The surface this nanobody covers is a mostly helical patch, with a few loop residues, on a bacterial YCII-related domain-containing protein. All structures and changes in binding described here come from computation, not measurement.

Target sequence: MYLVNIILKPQAAQAENAAEMFDRHRAWFADYFQKDRFLMLAPYLDQEHAGVIIARAKNRAELDNILAEDVYYPDLADYEVREFKAAMAADARPFQGQ

Starting binder: DVQLVESGGGLVQAGGSLRLSCAASGFTKEIYLMYWGRQAPGKGREWVSDITSISGKTYYASSVKGRFTISRDNAKNTLYLQMNNLKPEDTALYYCVKRYALNGRTEDVWGQGTQVTVSS

A model of the two together, with the target as the first chain:
């Protein structure tokens, strides 16, 4: 499993088409969430235009190709990736929106 | 080895239609982005349209929205661009691009392009 930290660069947030790009970014995330490839998207409360994704992929190469479909990739956002193993996990669906 | 070959360009009157094809060879069924771009004489490259791999959602530049339709045939490894109601400002070299990433690096494969000329 992968943690993906995404931080938009200022030029993406300040572009004339920023709203259109954000709509595409959200659609990209929603598609992969609907297909059970993204398990969580969490915007940061202490930083604008930034968030974390918990993602499933076979390997890093597959994850990188999923990220390459995001409208901000590669130059309009910073993508930090860490691979992890879920040692313990709870059902987080009751806490969506908190 | 990935190779992209565009076809379907030509000379057409304003208001006419063309269908471009991009045949892709030498690549597997990996998740990756494909799109159409164009370059008008004396202008920089312009993104035209793309289609997502996971759900087939389509996106268009505002200058072509409502007139152009992108589609993909995975069985034929072919990307299409249906261009309707063509205008002289659509005159450009049209090319397809395959983008994929490997270990945080981006690789773009470009076709040679197909010329579209729209006369008034």
């Amino acid at each position: 499993m992968y943690l993906v930290n995404i931080i938009l660069k200022p030029q993406a947030a300040q572009a004339e088409n920023a709203a259109e790009m954000f709509d595409r970014h959200r659609a990209w995330f929603a598609d992969y969430f609907q297909k059970d490839r993204f398990l969580m998207l969490a915007p940061y409360l202490d930083q604008e235009h930034a968030g974390v994704i918990i993602a499933r992929a076979k390997n890093r190469a597959e994850l990188d190709n999923i990220l390459a479909e995001d409208v901000y990739y590669p130059d309009l956002a910073d993508y930090e990736v860490r691979e992890f193993k879920a040692a313990m996990a709870a059902d987080a669906r009751p806490f969506q929106g908190q | 080895d990935v190779q992209l070959v565009e076809s379907g360009g030509g000379l057409v009157q304003a208001g006419g239609s063309l269908r471009l094809s991009c045949a892709a060879s030498g690549f597997t069924k990996e998740i990756y982005l494909m799109y159409w771009g164009r370059q008008a004489p004396g202008k920089g490259r312009e993104w035209v349209s793309d289609i997502t791999s996971i759900s087939g959602k389509t996106y268009y530049a505002s200058s072509v929205k409502g007139r152009f339709t992108i589609s993909r045939d995975n069985a034929k490894n072919t990307l299409y661009l249906q261009m309707n109601n063509l205008k002289p400002e659509d005159t450009a070299l049209y090319y397809c691009v395959k983008r994929y990433a490997l270990n945080g690096r981006t690789e773009d494969v470009w076709g040679q392009g197909t010329q579209v000329t729209v006369s008034s």

Residues are numbered sequentially along each chain, not by an antibody scheme. The starting binder is the first running best.

Q: After I54V+N103D, does the binder hold the target more or less avidly?

A: Far less avidly, the prediction says. In CDR2, Ile54 rests against the target's Tyr32 and Lys35, while Asn103 in CDR3 grazes target Asp64. Valine may pack less fully and aspartate may repel Asp64, but the mutant cannot be placed reliably, and neither mutation can be blamed alone.

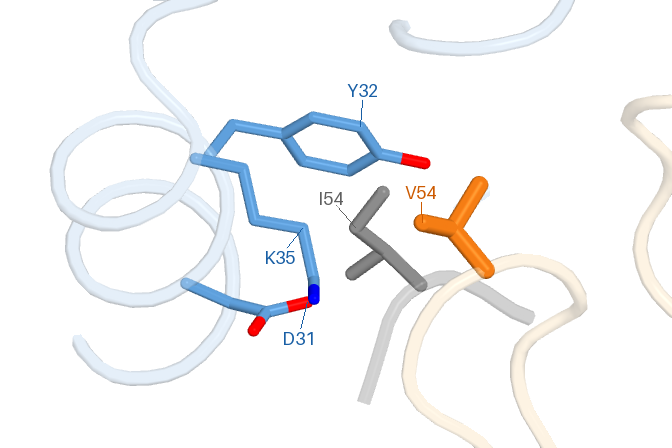
I54V beside target Asp31, Tyr32 and Lys35, with the old side chain gray, the new one orange and target residues blue. These views use one predicted model apiece and draw its polar contacts as dashes; the description keeps to bonds found in a majority of the models.

Q: Should I worry about what R105E does to binding?

A: Yes, binding is predicted to worsen greatly. Arg105 in CDR3 only brushes target Tyr73, yet reversing its charge leaves no dependable model of the complex. So faint a contact does not explain the loss.

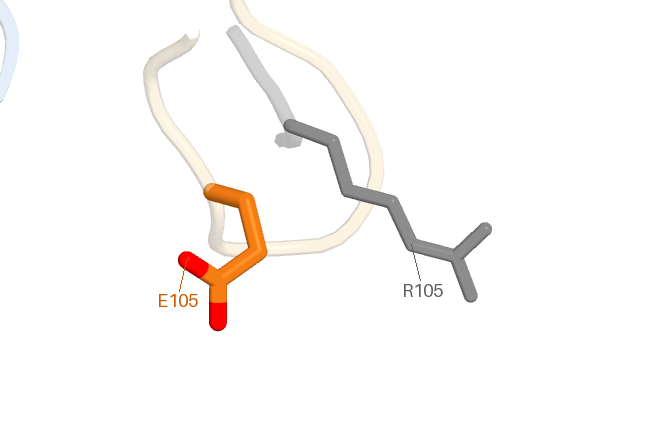
R105E, with the mutant laid onto the earlier design's pose.

Q: How would G104R change the interaction with the target?

A: It is expected to weaken it sharply. Gly104 in CDR3 lies just within reach of target Asp64 and Tyr73, and with arginine no clear binding arrangement emerges. The loop may need glycine's small size or backbone freedom.

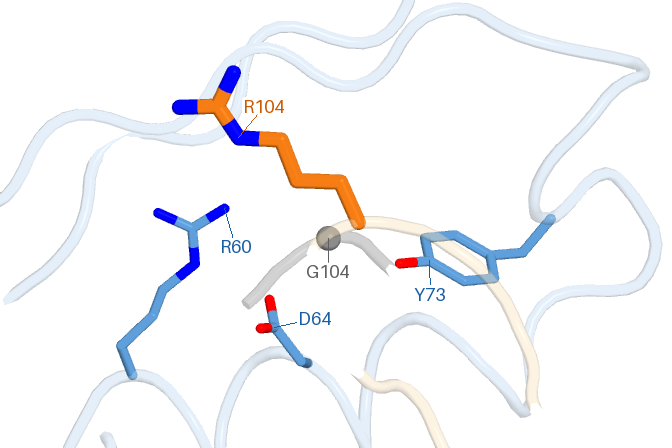
G104R near target Arg60, Asp64 and Tyr73.

Q: How does K57R+T106V look for binding?

A: Promising: predicted binding improves, and both mutations are carried forward. In CDR2, Arg57 keeps lysine's salt bridge to target Asp31 and also leans on target Ala27. In CDR3, Val106 packs against target Tyr73 and Pro74, which threonine only skims, and a nonpolar side chain plausibly suits those rings. Binder Gly104 gains a backbone hydrogen bond to Tyr73, though binder Ser55 loses its hydrogen bond to Asp31 and binder Ala101 its packing with Tyr73. The credit cannot be divided between the mutations.

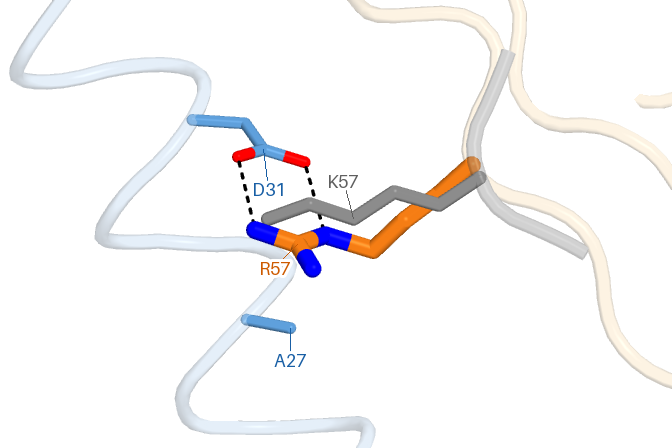
K57R beside target Ala27 and Asp31.

Q: Does the A101Y mutant retain less affinity than the running best?

A: Yes, far less, as modelled. Ala101 in CDR3 nestles against target Asp64 and Asn65, with a backbone hydrogen bond to the latter. The mutant finds no convincing fit, probably because the ring is too bulky.

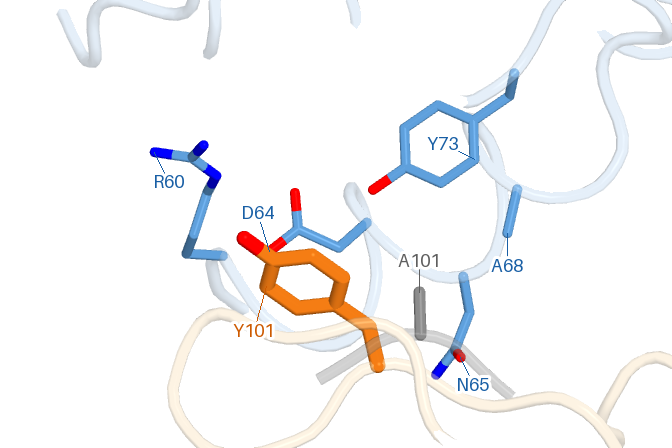
A101Y among target Asp64, Asn65, Ala68 and Tyr73.

Q: After Y59E, is the target bound more or less avidly?

A: Much less avidly, by prediction. Tyr59 in CDR2 lies against target Arg24. Glutamate could in principle pair with arginine, but no reliable complex results, suggesting that the ring's broad face matters more than an opposite charge.

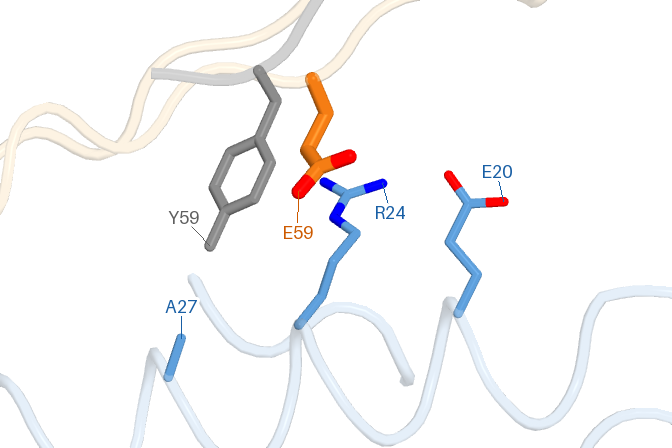
Y59E near target Glu20, Arg24 and Ala27.

Q: Is Y59Q any cause for concern?

A: Yes, computed binding falls steeply. Glutamine is neutral, yet it too leaves the binder's placement uncertain. This points to lost aromatic packing on target Arg24 as the shared problem.

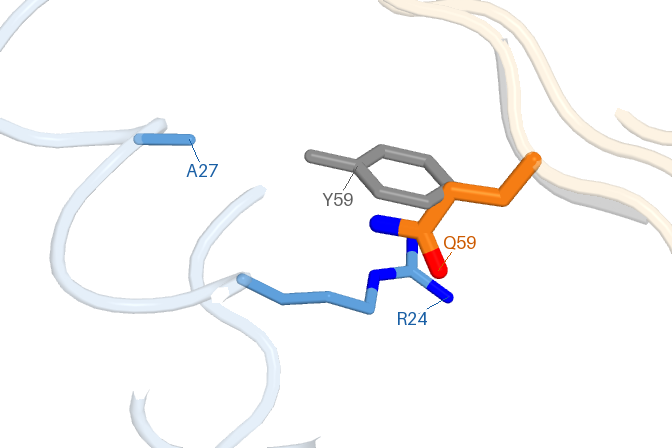
Y59Q laid onto the earlier design's pose, near target Arg24 and Ala27.

Q: How would D50W+G104I alter the interaction?

A: It would weaken it severely, according to the model. Tryptophan removes the salt bridge from Asp50 in CDR2 to target Arg24, and isoleucine adds bulk where binder Gly104 has a backbone hydrogen bond to target Tyr73. Either could account for the lack of a trustworthy bound structure.

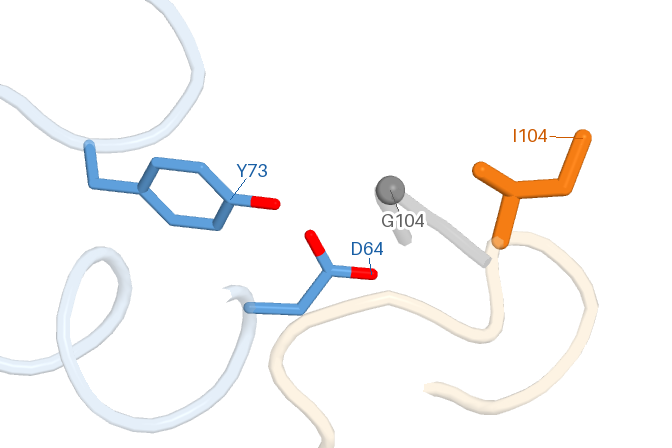
G104I laid onto the earlier design's pose, near target Asp64 and Tyr73.

Q: How does I31D look for binding?

A: Favorable: modelled binding improves, and this becomes the running best. Ile31 in CDR1 touches target Tyr32, Glu62, Asn65 and Ile66, whereas aspartate makes no lasting contact. Its neighbors engage instead: binder Tyr32 meets target Asn65, and binder Leu33 gains packing and a backbone hydrogen bond with target Glu69. Giving up the isoleucine may let the loop settle better.

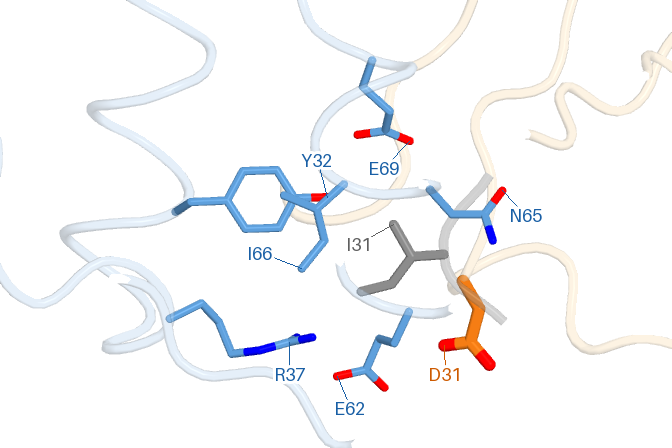
I31D with target Tyr32, Glu62, Asn65, Ile66 and Glu69.

Q: Does the K29F mutant retain less affinity than the running best?

A: No, it is predicted to hold more, so K29F is kept. Neither lysine nor phenylalanine at this CDR1 position touches the target consistently. Binder Arg99 gains a hydrogen bond to the backbone of target Ala68, so the benefit may be indirect, perhaps through loop shape.

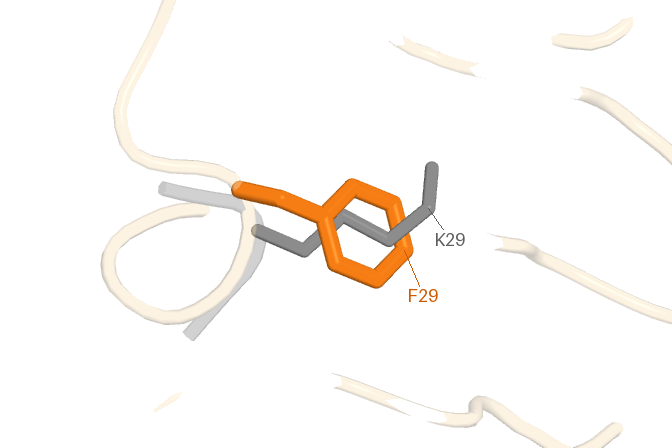
K29F, with no target residue close enough to draw.

Q: After T52H, does the binder bind more or less avidly?

A: Far less avidly, the computation suggests. Thr52 in CDR2 only skirts target Arg24 and Glu69, while histidine presses on Glu69. Binder Gly104 regains its backbone hydrogen bond to target Tyr73, but binder Leu33 and Arg99 lose their hydrogen bonds to target Glu69 and Ala68, and binder Tyr100 comes off target Asn65. The larger side chain seems to win its contact at the expense of better ones.

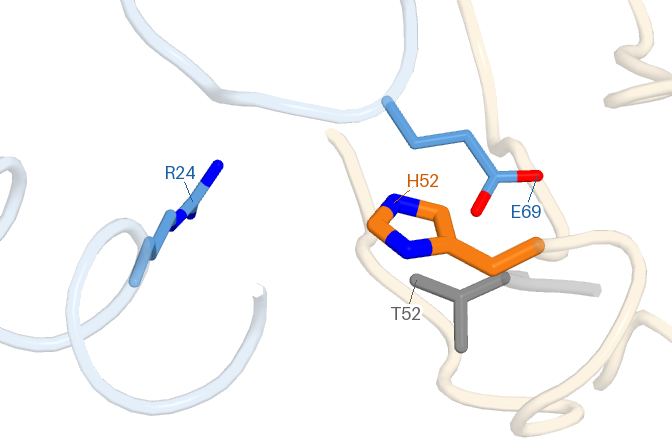
T52H beside target Arg24 and Glu69.

Q: Should I worry about I54V+A101V?

A: Yes, binding is predicted to be much worse. Binder Val54 stays against target Asp31 and Lys35 and adds a backbone hydrogen bond to that aspartate, but trades target Tyr32 for Gln34. Binder Val101 keeps target Asp64 and Asn65 but lacks the contact with Tyr73 that alanine has in the running best. Binder Ser55 and Tyr100 also lose packing. Slipping off the target's tyrosines may matter, though the pair does not show which mutation is costly.

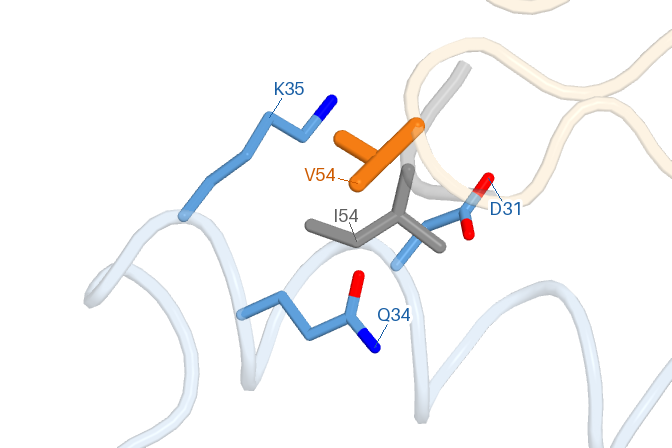
I54V near target Asp31, Gln34 and Lys35, with the old binder laid onto the new pose.

Q: What would Y32N+N103D do to the interaction?

A: It is expected to weaken it greatly. In CDR1, binder Tyr32 rests on target Asn65, whereas asparagine merely grazes target Glu69. Binder position 103 loses its faint touch on target Asp64, and binder Arg99 its hydrogen bond to target Ala68. Lost ring packing, charge repulsion or both could be responsible.

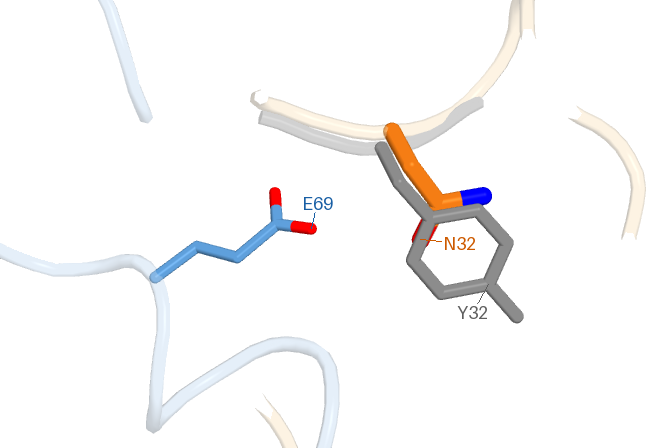
Y32N near target Glu69, with the old binder laid onto the new pose.

Q: How does R57S+A101E look for binding?

A: Poor: predicted binding deteriorates badly, with no credible placement on the target. Serine gives up binder Arg57's salt bridge to target Asp31, and glutamate puts a larger, acidic group beside target Asp64. Either could be harmful.

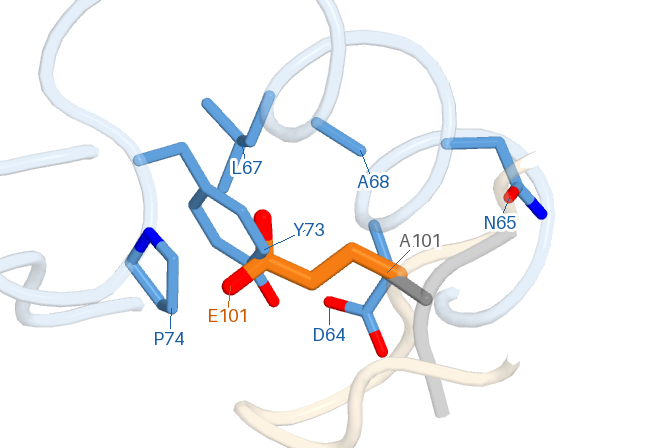
A101E laid onto the earlier design's pose, among target Asp64, Asn65, Ala68 and Tyr73.

Q: Does the mutant with A101V alone retain less affinity than the running best?

A: Yes, its computed affinity is far lower. Valine still touches target Asp64 and Tyr73, but the backbone hydrogen bond to target Asn65 disappears, as does binder Tyr100's packing there. Even modest bulk appears too much, so A101V may suffice to explain the result for I54V+A101V.

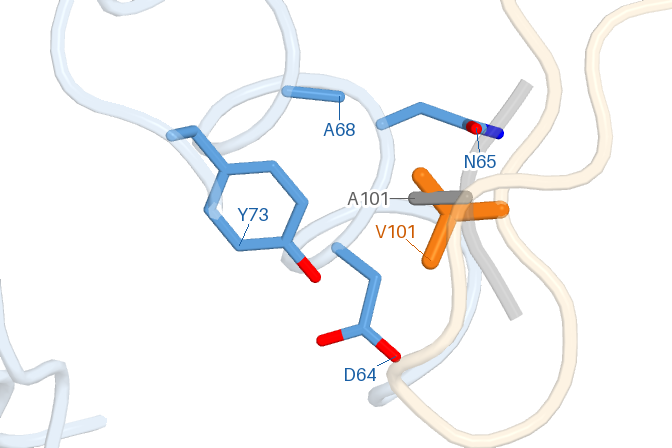
A101V among target Asp64, Asn65, Ala68 and Tyr73.

Q: After Y59T+G104P, is binding more or less avid?

A: Far less avid in the prediction, which yields no well-defined complex. Threonine removes the ring lying on target Arg24, and proline stiffens CDR3 where glycine lightly touches target Tyr73 and Pro74. Both positions are sensitive on their own, so both may contribute.

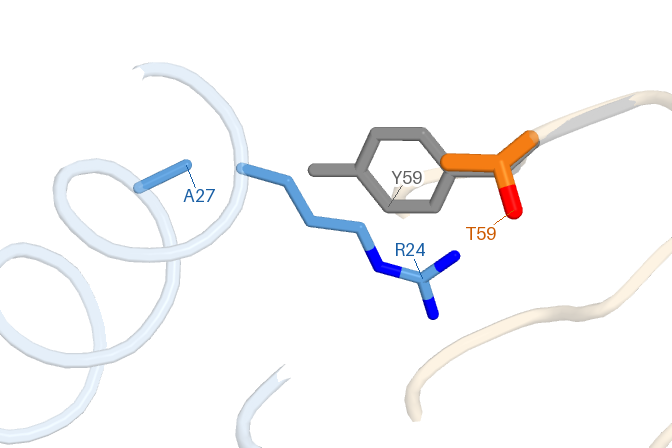
Y59T laid onto the earlier design's pose, near target Arg24 and Ala27.

Q: Which design ranks highest overall?

A: The one carrying K29F+I31D+K57R+T106V, which is predicted to bind far better than the start, with a confidently modelled interface.

Its sequence: DVQLVESGGGLVQAGGSLRLSCAASGFTFEDYLMYWGRQAPGKGREWVSDITSISGRTYYASSVKGRFTISRDNAKNTLYLQMNNLKPEDTALYYCVKRYALNGRVEDVWGQGTQVTVSS

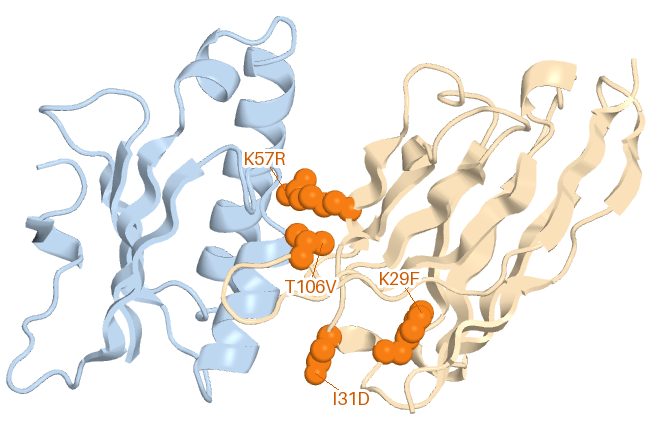
The whole final complex, with the target pale blue, the binder pale orange and side chains that differ from the start as orange spheres.

Q: What does this target want from a binder?

A: The predictions favor a CDR2 that matches the target's charges and packs beside them: acidic Asp50 and aromatic Tyr59 at target Arg24, basic Arg57 at target Asp31, hydrophobic Ile54 against target Tyr32 and Lys35, and Ser53 hydrogen bonding to target Glu69. In CDR3 they favor tiny Ala101 and Gly104 near target Asp64 and Tyr73, Arg99 reaching target Ala68, and nonpolar Val106, tested only alongside Arg57, on target Tyr73 and Pro74. In CDR1 they favor Phe29 and Asp31, which leave the contacts to binder Tyr32 and Leu33.

They argue against added bulk at binder positions 52, 101 and 104, against replacing the ring at 59 with a smaller polar group, and against reversing the charge at 105, however little that residue appears to touch.